The target is dUTP diphosphatase from Clostridium botulinum.

Target sequence: MKFTEMFDMQKKLDERIEVKHENSINFNDKIVATLVELSEFSNEVRWFKKWSNKSASPKEVILEEGVDILHFLLSLGNDIAAKGNDEGVKLFDYTSCNCGDDLSNIYIYFVGEIIELFYKYNKFDSFVMNVQYYTVMSIYLHLMKSIGFNEKDIETAYYKKNEINHKRQDNNY

Starting minibinder: MFTKEDIRQFAELAPRYLIPQPGGRGRPNFEIKPDGPTPEEAATLRRLLDKLYAYIDRVEAEQ

Co-folded model of the target and the binder:
């Protein structure tokens, strides 16, 4: 799956937010936000809540939370590209990992690889960062596929959410 | 050091022939597809991965 257009769309939104609020979130804050959104997504899927009879949320709600993860992943990728002066992460054709079908294992692997972006960001050159980011995105795709979402679902939902986020920057939202 | 050619080769070959694996514990963990890459393509990917792992090990040893 290629995200080239979505990287550019996310960059424009992030720049608009930074200008309007005269503030930007740093790389580490985006790592925290990614982990928070992953947990909110997981609360809607509910696979690990064995003590509850409550069903998973509607697929539309789950997809929206999954796109919220993607927003921060795209913002992180733009930061990596800018820091390395290297557009590599924006041009990759991302593939799903071989992460199995256990959602708890997939979640734990995803958290671990997201945290590795934090550890590597100031230690290594752009190539190591590009490879680490590639691994993170491969788990994201695997997670979304495991929940039943294809590339078209993700793309369509991202475009809709990006439009909503632009409207929120308008004074009436 | 990784050259622009190393990055280009990785971007071309990895989506086609690398299978990302979990559990690398700070090391990118990949399997090369047993079928698909030519011997030259597989050798290029092994060289890039070996270079990556050696660089990670060197930086970590300096910590």
């Amino acid at each position: 799956m290629k995200f080239t257009e979505m990287f550019d769309m996310q960059k424009k939104l992030d720049e608009r937010i930074e200008v309007k609020h005269e503030n930007s979130i740093n790389f580490n804050d985006k790592i925290v936000a990614t982990l928070v959104e992953l947990s909110e997504f997981s609360n809607e899927v509910r696979w690990f809540k064995k003590w509850s009879n409550k069903s998973a949320s509607p697929k539309e709600v789950i997809l929206e939370e999954g796109v919220d993860i993607l927003h921060f992943l795209l913002s992180l990728g733009n930061d990596i590209a800018a820091k390395g002066n290297d557009e590599g992460v924006k041009l990759f054709d991302y593939t799903s990992c071989n992460c199995g079908d256990d959602l708890s294992n997939i979640y734990i692997y995803f958290v671990g690889e997201i945290i590795e972006l934090f550890y590597k960001y100031n230690k290594f050159d752009s190539f190591v960062m590009n490879v680490q980011y590639y691994t993170v995105m491969s788990i994201y795709l695997h997670l979304m596929k495991s929940i039943g979402f294809n590339e078209k679902d993700i793309e369509t939902a991202y475009y809709k959410k990006n439009e909503i986020n632009h409207k929120r920057q308008d004074n009436n939202y | 050091m990784f050259t622009k050619e190393d990055i280009r080769q990785f971007a071309e070959l990895a989506p086609r022939y690398l299978i990302p694996q979990p559990g690398g514990r700070g090391r990118p963990n990949f399997e090369i597809k047993p079928d698909g890459p030519t011997p030259e393509e597989a050798a290029t990917l092994r060289r890039l991965l070996d270079k990556l792992y050696a660089y990670i090990d060197r930086v970590e040893a300096e910590q």

All structures and outcomes here are computed predictions, and none is measured in the laboratory.

The first mutant is Phe2→Ile + Phe30→Ile + Leu52→Phe + Val59→Thr. The original side chains rest, respectively, on target Phe127, Val131 and Tyr134, Val128 and Val131, and Phe124. It is predicted to perform worse than its parent, the best design so far. No reliable pose emerges, perhaps because so much hydrophobic packing changes at once.

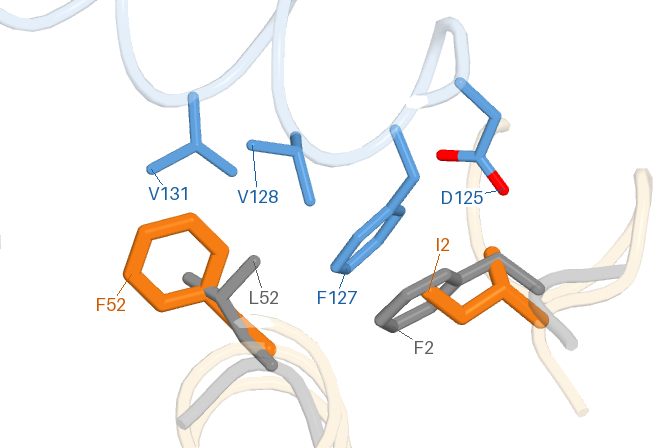
Leu52→Phe and Phe2→Ile near target Phe127, Val128 and Val131, with old side chains gray, new ones orange and target residues blue. Here and below, any dashes link polar atoms that lie close in one sampled model; the description keeps to bonds found in a majority of the models.

Phe30→Thr + Leu52→Tyr changes the second-strand and second-helix residues that share target Val131. The result is a looser predicted binder, with no dependable placement. Both swaps bring hydroxyls to a greasy surface, which may be costly.

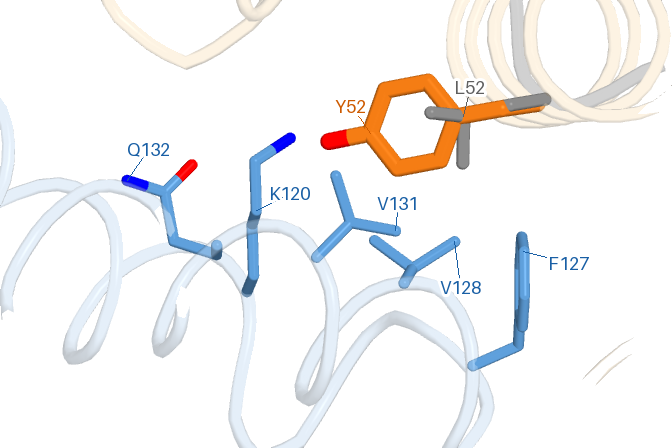
Leu52→Tyr beside target Phe127, Val128 and Val131.

Ala11→Leu + Pro28→Phe + Tyr55→His + Gln63→Trp replaces residues touching, in order, target Phe92, Val131, the Phe124–Asp125–Val128 patch, and Lys123. Predicted binding is preserved, and the parent stays. Binder Phe28 reaches further, to target Lys120, Val128 and Gln132, while binder His55 trades packing for a hydrogen bond to target Asp125. Gains and losses may cancel.

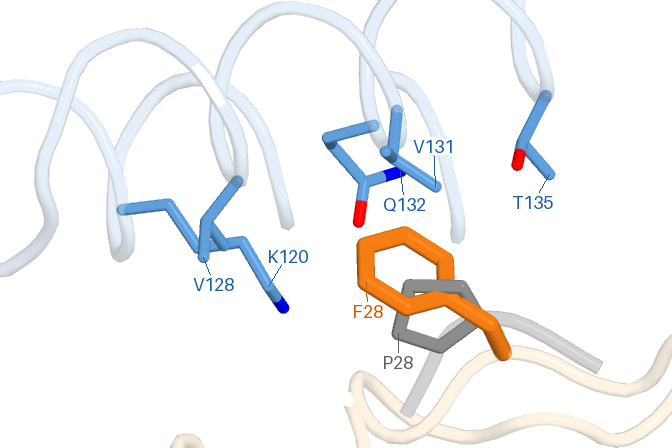
Pro28→Phe among target Lys120, Val128, Val131 and Gln132.

Gly26→Asn + Phe30→Arg + Tyr55→Glu + Ile56→Val alters a backbone hydrogen-bonding partner of target Lys120, the ring on target Val131, and the neighbors of target Phe124. With these in place, the binder is expected to underperform the parent. Its pose is uncertain, and arginine's charge on a hydrophobic patch is one possible cause.

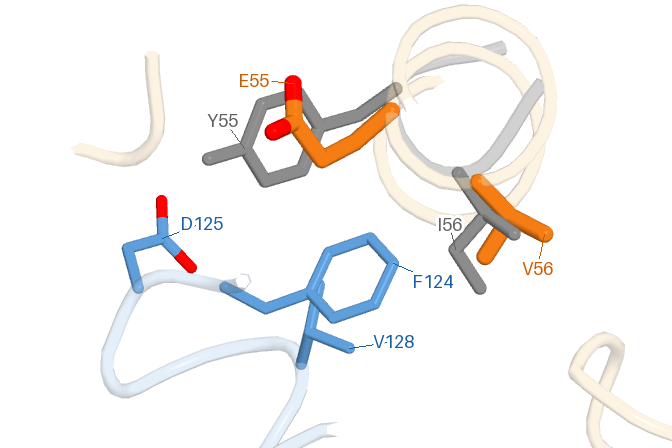
Tyr55→Glu and Ile56→Val beside target Phe124, Asp125 and Val128.

The binder is next altered by Leu48→Glu, at a second-helix position with no stable target contact. Its predicted grip tightens, and this becomes the parent. The glutamate makes no stable contact either, but binder Lys4 now meets target Asn85 and Asp86, and binder Asp6 meets target Phe127. The effect seems indirect, perhaps reflecting an exposed position better suited to a charge.

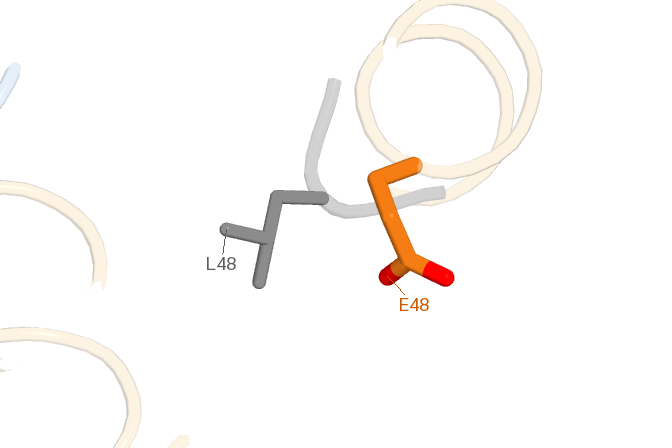
Leu48→Glu, with no target residue close enough to draw.

In Phe2→Lys + Pro20→Leu + Gln21→His + Pro28→His, the outgoing residues touch, in order, target Phe127; Cys97, Asn98, Tyr134 and Ser138; Asn98; and Val131. With these installed, the model predicts a far superior binder, which is carried forward. Binder Leu20 keeps the backbone pairing with target Asn98 and lies against target Cys97 and Thr135. Binder His21 adds a hydrogen bond to target Asn98, while binder Lys2 and His28 make no lasting contact. A better-seated first strand may contribute, though this mutant cannot separate the swaps.

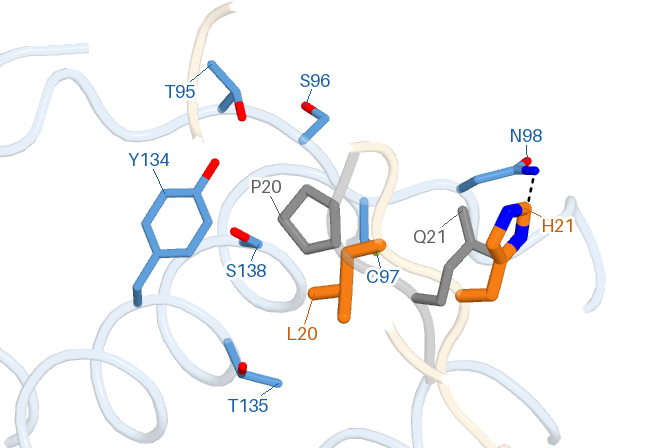
Pro20→Leu and Gln21→His near target Cys97, Asn98 and Thr135.

Asp50→Ala + Tyr55→Glu changes a second-helix residue clear of the target and another lying on target Phe124, Asp125 and Val128. This form is predicted to perform better and becomes the parent. Binder Glu55 keeps the packing on target Phe124 and Val128, and the backbones of binder Gly24 and Arg25 gain hydrogen bonds to target Glu113. Alanine may steady the helix, but the loop's distant gain has no evident explanation.

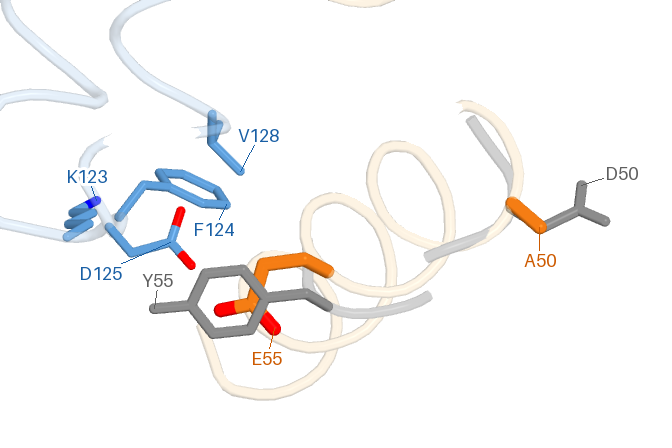
Tyr55→Glu and Asp50→Ala, with target Phe124, Asp125 and Val128.

Gly24→Leu + Ile56→Leu + Val59→Gln + Gln63→Glu involves the loop's bond to target Glu113 and the helix end beside target Lys123 and Phe124. The mutant is predicted to bind about as tightly as the parent, which is retained. Binder Glu63 forms a salt bridge with target Lys123, but position 24 loses its hydrogen bond, possibly offsetting the gain.

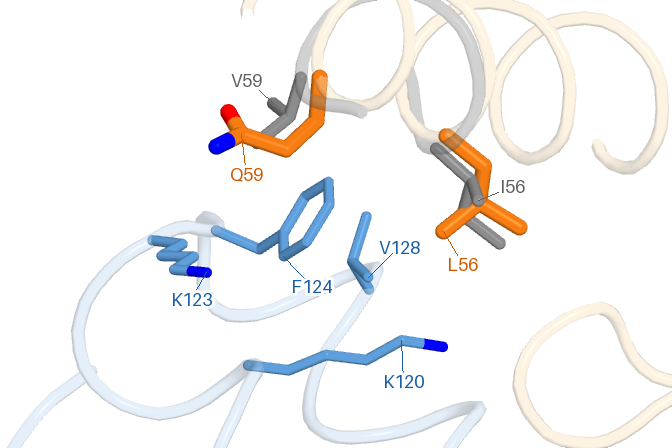
Val59→Gln and Ile56→Leu beside target Lys123 and Phe124.

Ala14→Tyr + Arg25→Leu + Phe30→Met + Val59→Leu replaces residues that, respectively, graze target Tyr134, bond to Glu113, cover Val131 and Tyr134, and touch Lys123 and Phe124. Predicted binding is greatly diminished, and no convincing pose remains. Crowding at binder position 14 or loss of the ring at 30 could be responsible.

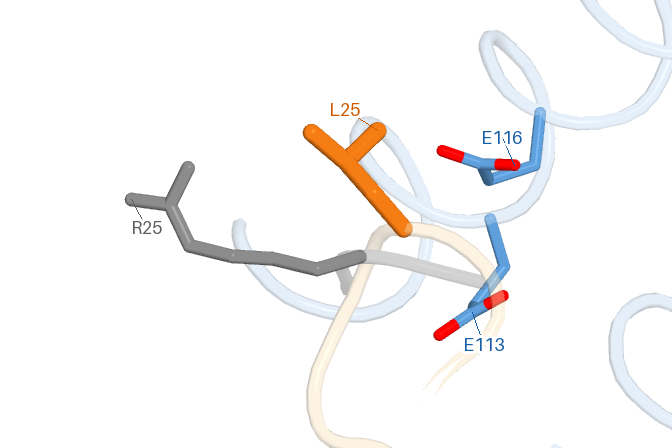
Arg25→Leu near target Glu113 and Glu116.

Asp6→Glu + Leu20→Arg + Gly24→Thr + Leu52→Phe changes contacts with, in order, target Phe127; Cys97 and Thr135; Glu113; and Phe127, Val128 and Val131. The binder is expected to underperform the parent. Binder Arg20 hydrogen-bonds to target Thr95, Ser96, Tyr134 and Ser138, but binder Thr24 loses the bond to target Glu113 and binder Phe52 leaves target Phe127. The new polar bonds apparently do not repay the lost fit.

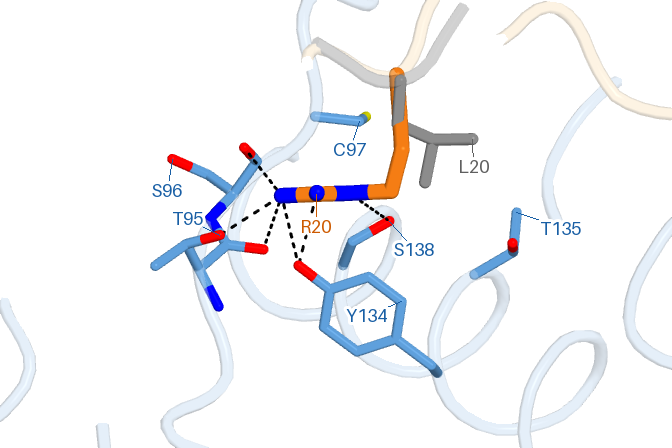
Leu20→Arg among target Thr95, Ser96, Tyr134 and Ser138.

Leu20→Pro restores the starting residue where leucine touches target Cys97 and Thr135. The predicted grip loosens sharply. Backbone pairing with target Asn98 survives, but the Thr135 contact disappears, and the binder's first helix loses target Gly88 and Leu91. This lone swap suggests that leucine's reach or freer backbone helps seat the whole binder.

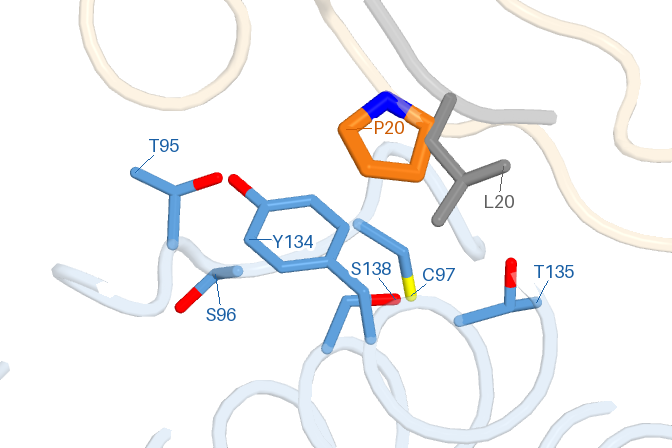
Leu20→Pro beside target Cys97, Thr135 and Ser138.

Leu20→Pro + Gly24→Thr + Gly26→Tyr + His28→Pro adds changes to the glycines bonded to target Glu113 and to the histidine, which in this parent touches target Val131 and Gln132 and hydrogen-bonds to Thr135. The model predicts a far inferior binder. Binder Tyr26 gains packing on target Lys120 and Phe124, but both glycine bonds to target Glu113 vanish, as does the histidine's bond. Proline at 20 could alone account for the drop.

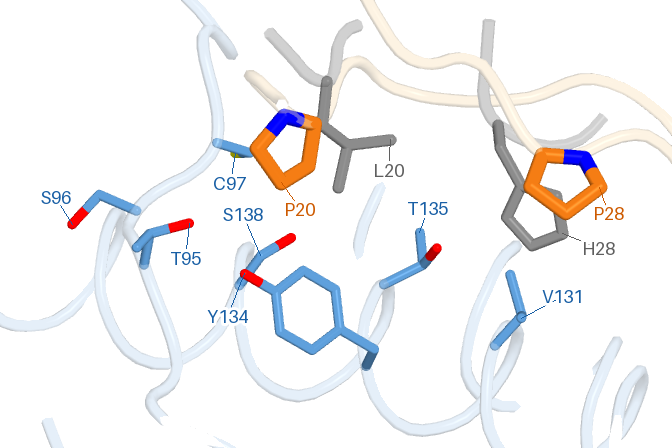
Leu20→Pro and His28→Pro near target Cys97, Val131 and Thr135.

Phe10→Lys + Pro15→Tyr + Glu55→Val + Gln63→Tyr replaces residues against, respectively, target Phe92, Phe127 and Val131; Asp93 and Tyr134; Phe124 and Val128; and, faintly, Lys123. This form is predicted to perform far worse and cannot be placed reliably. Putting lysine into an aromatic cluster is a plausible cause.

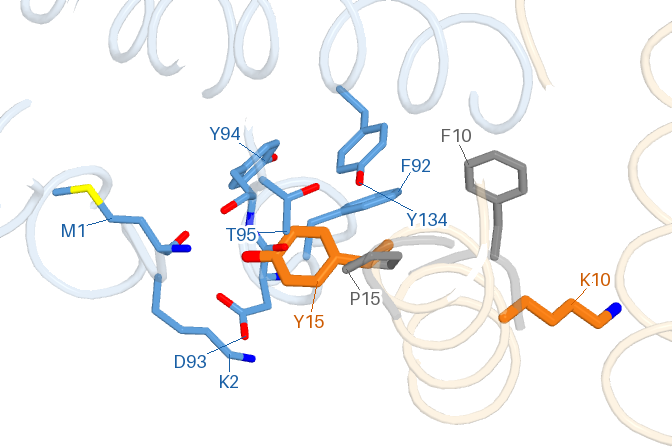
Pro15→Tyr and Phe10→Lys, laid onto the parent's pose, near target Phe92, Asp93 and Tyr134.

Pro22→Phe + Arg25→Ser changes a loop proline nestled among target Cys97, Cys99, Glu113 and Ile139, and an arginine whose backbone bonds to target Glu113. The result is a much looser predicted binder without a trustworthy pose. The phenyl ring may be too large, or the loop may need proline's rigidity.

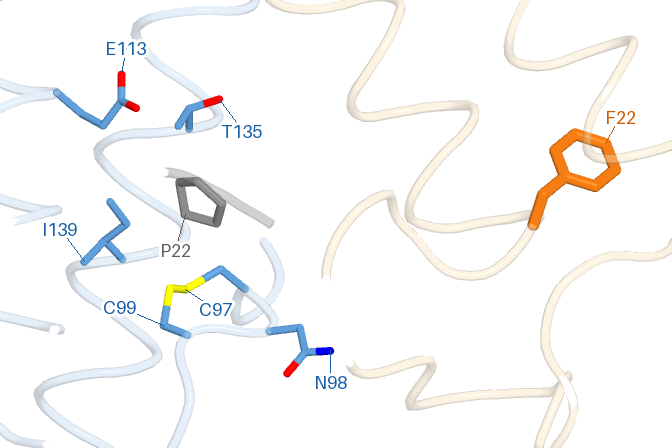
Pro22→Phe, laid onto the parent's pose, among target Cys97, Cys99, Glu113 and Ile139.

In His21→Arg + Phe30→Tyr + Glu48→Lys + Glu55→Tyr, the old residues respectively bond to target Asn98, cover Val131 and Tyr134, skim Phe127, and touch Phe124 and Val128. Predicted binding is greatly diminished. Binder Tyr30 adds a hydrogen bond to target Thr135, but binder Arg21 leaves target Asn98 and binder Gly24 releases target Glu113. The loosened loop or the more positive charge may be responsible.

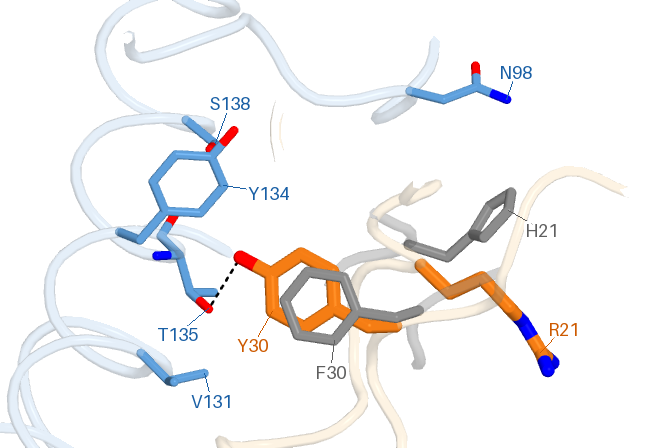
Phe30→Tyr and His21→Arg near target Asn98, Val131, Tyr134 and Thr135.

Gly23→Asp fills a loop position that only brushes target Tyr109 and Glu113. With it in place, the binder is expected to match the parent, which stays. The aspartate rests on target Tyr109 but approaches the like charge of target Glu113, so packing and repulsion may balance.

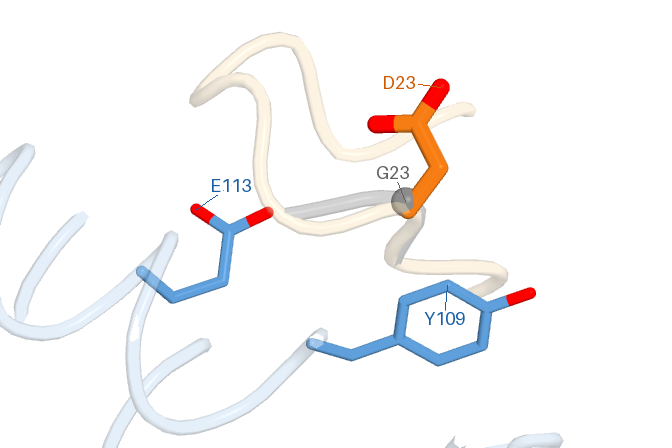
Gly23→Asp beside target Tyr109 and Glu113.

His21→Gln + His28→Pro reverts the histidines bonded to target Asn98 and Thr135. The predicted grip loosens. Binder Gln21 still bonds to target Asn98, whereas binder Pro28 only grazes target Val131 and Thr135. This points toward position 28, although neither swap is isolated.

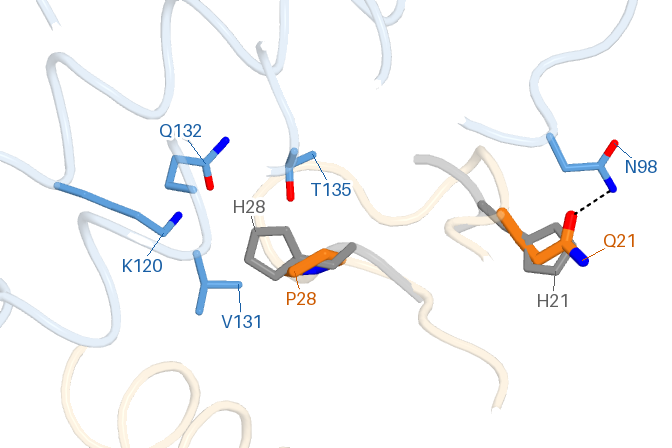
His28→Pro and His21→Gln near target Asn98, Val131 and Thr135.

Ala14→Gly removes a first-helix methyl group that scarcely reaches target Tyr134. The model predicts a far inferior binder. Contacts fade elsewhere, between binder Ile7 and target Gly88, binder Ala11 and target Leu91, and binder Pro22 and target Cys97. Glycine probably destabilizes the helix or its packing.

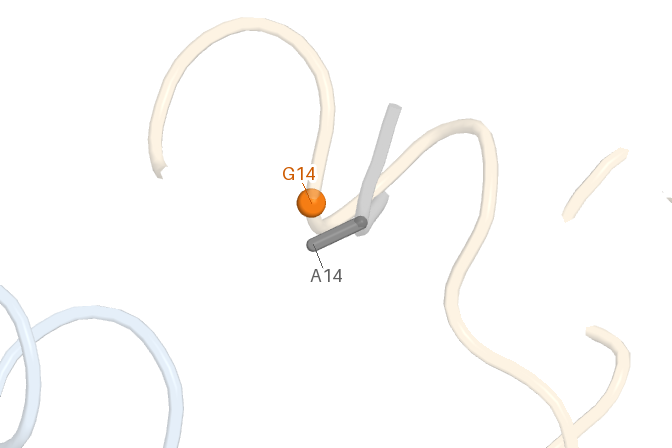
Ala14→Gly, with the parent laid onto the new pose and no target residue close enough to draw.

The best design, predicted to bind far better than the start and in a confident pose, carries Phe2→Lys + Pro20→Leu + Gln21→His + Pro28→His + Leu48→Glu + Asp50→Ala + Tyr55→Glu.

Final sequence: MKTKEDIRQFAELAPRYLILHPGGRGRHNFEIKPDGPTPEEAATLRRELAKLYAEIDRVEAEQ

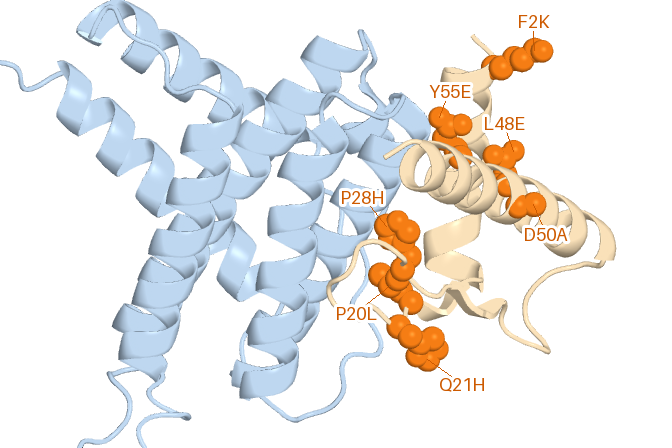
The whole final complex, with the target pale blue, the binder pale orange and side chains that differ from the start as orange spheres.

Against this target, the predictions favor hydrophobic cover for its Phe92, Phe124, Phe127, Val128, Val131 and Tyr134, supplied by binder Ile7, Phe10, Phe30, Leu52, Ile56 and Val59. Every mutant replacing binder Phe10, Phe30 or Leu52 fares worse, though always alongside other swaps. At the strand paired with target Asn98, they favor binder Leu20 followed by a hydrogen-bonding residue such as His21. In the binder's loop, they favor compact Pro22, glycines at 24 and 26 whose backbones reach target Glu113, and His28 reaching target Thr135.

The clearest single-swap lessons are to prefer glutamate over leucine at binder position 48, and to avoid proline at 20 and glycine at 14. Charges at binder positions 10 and 30 and bulk at 22 also look unfavorable, on weaker evidence. Added hydrogen bonds or salt bridges bring no predicted benefit in mutants that also lose the loop's fit.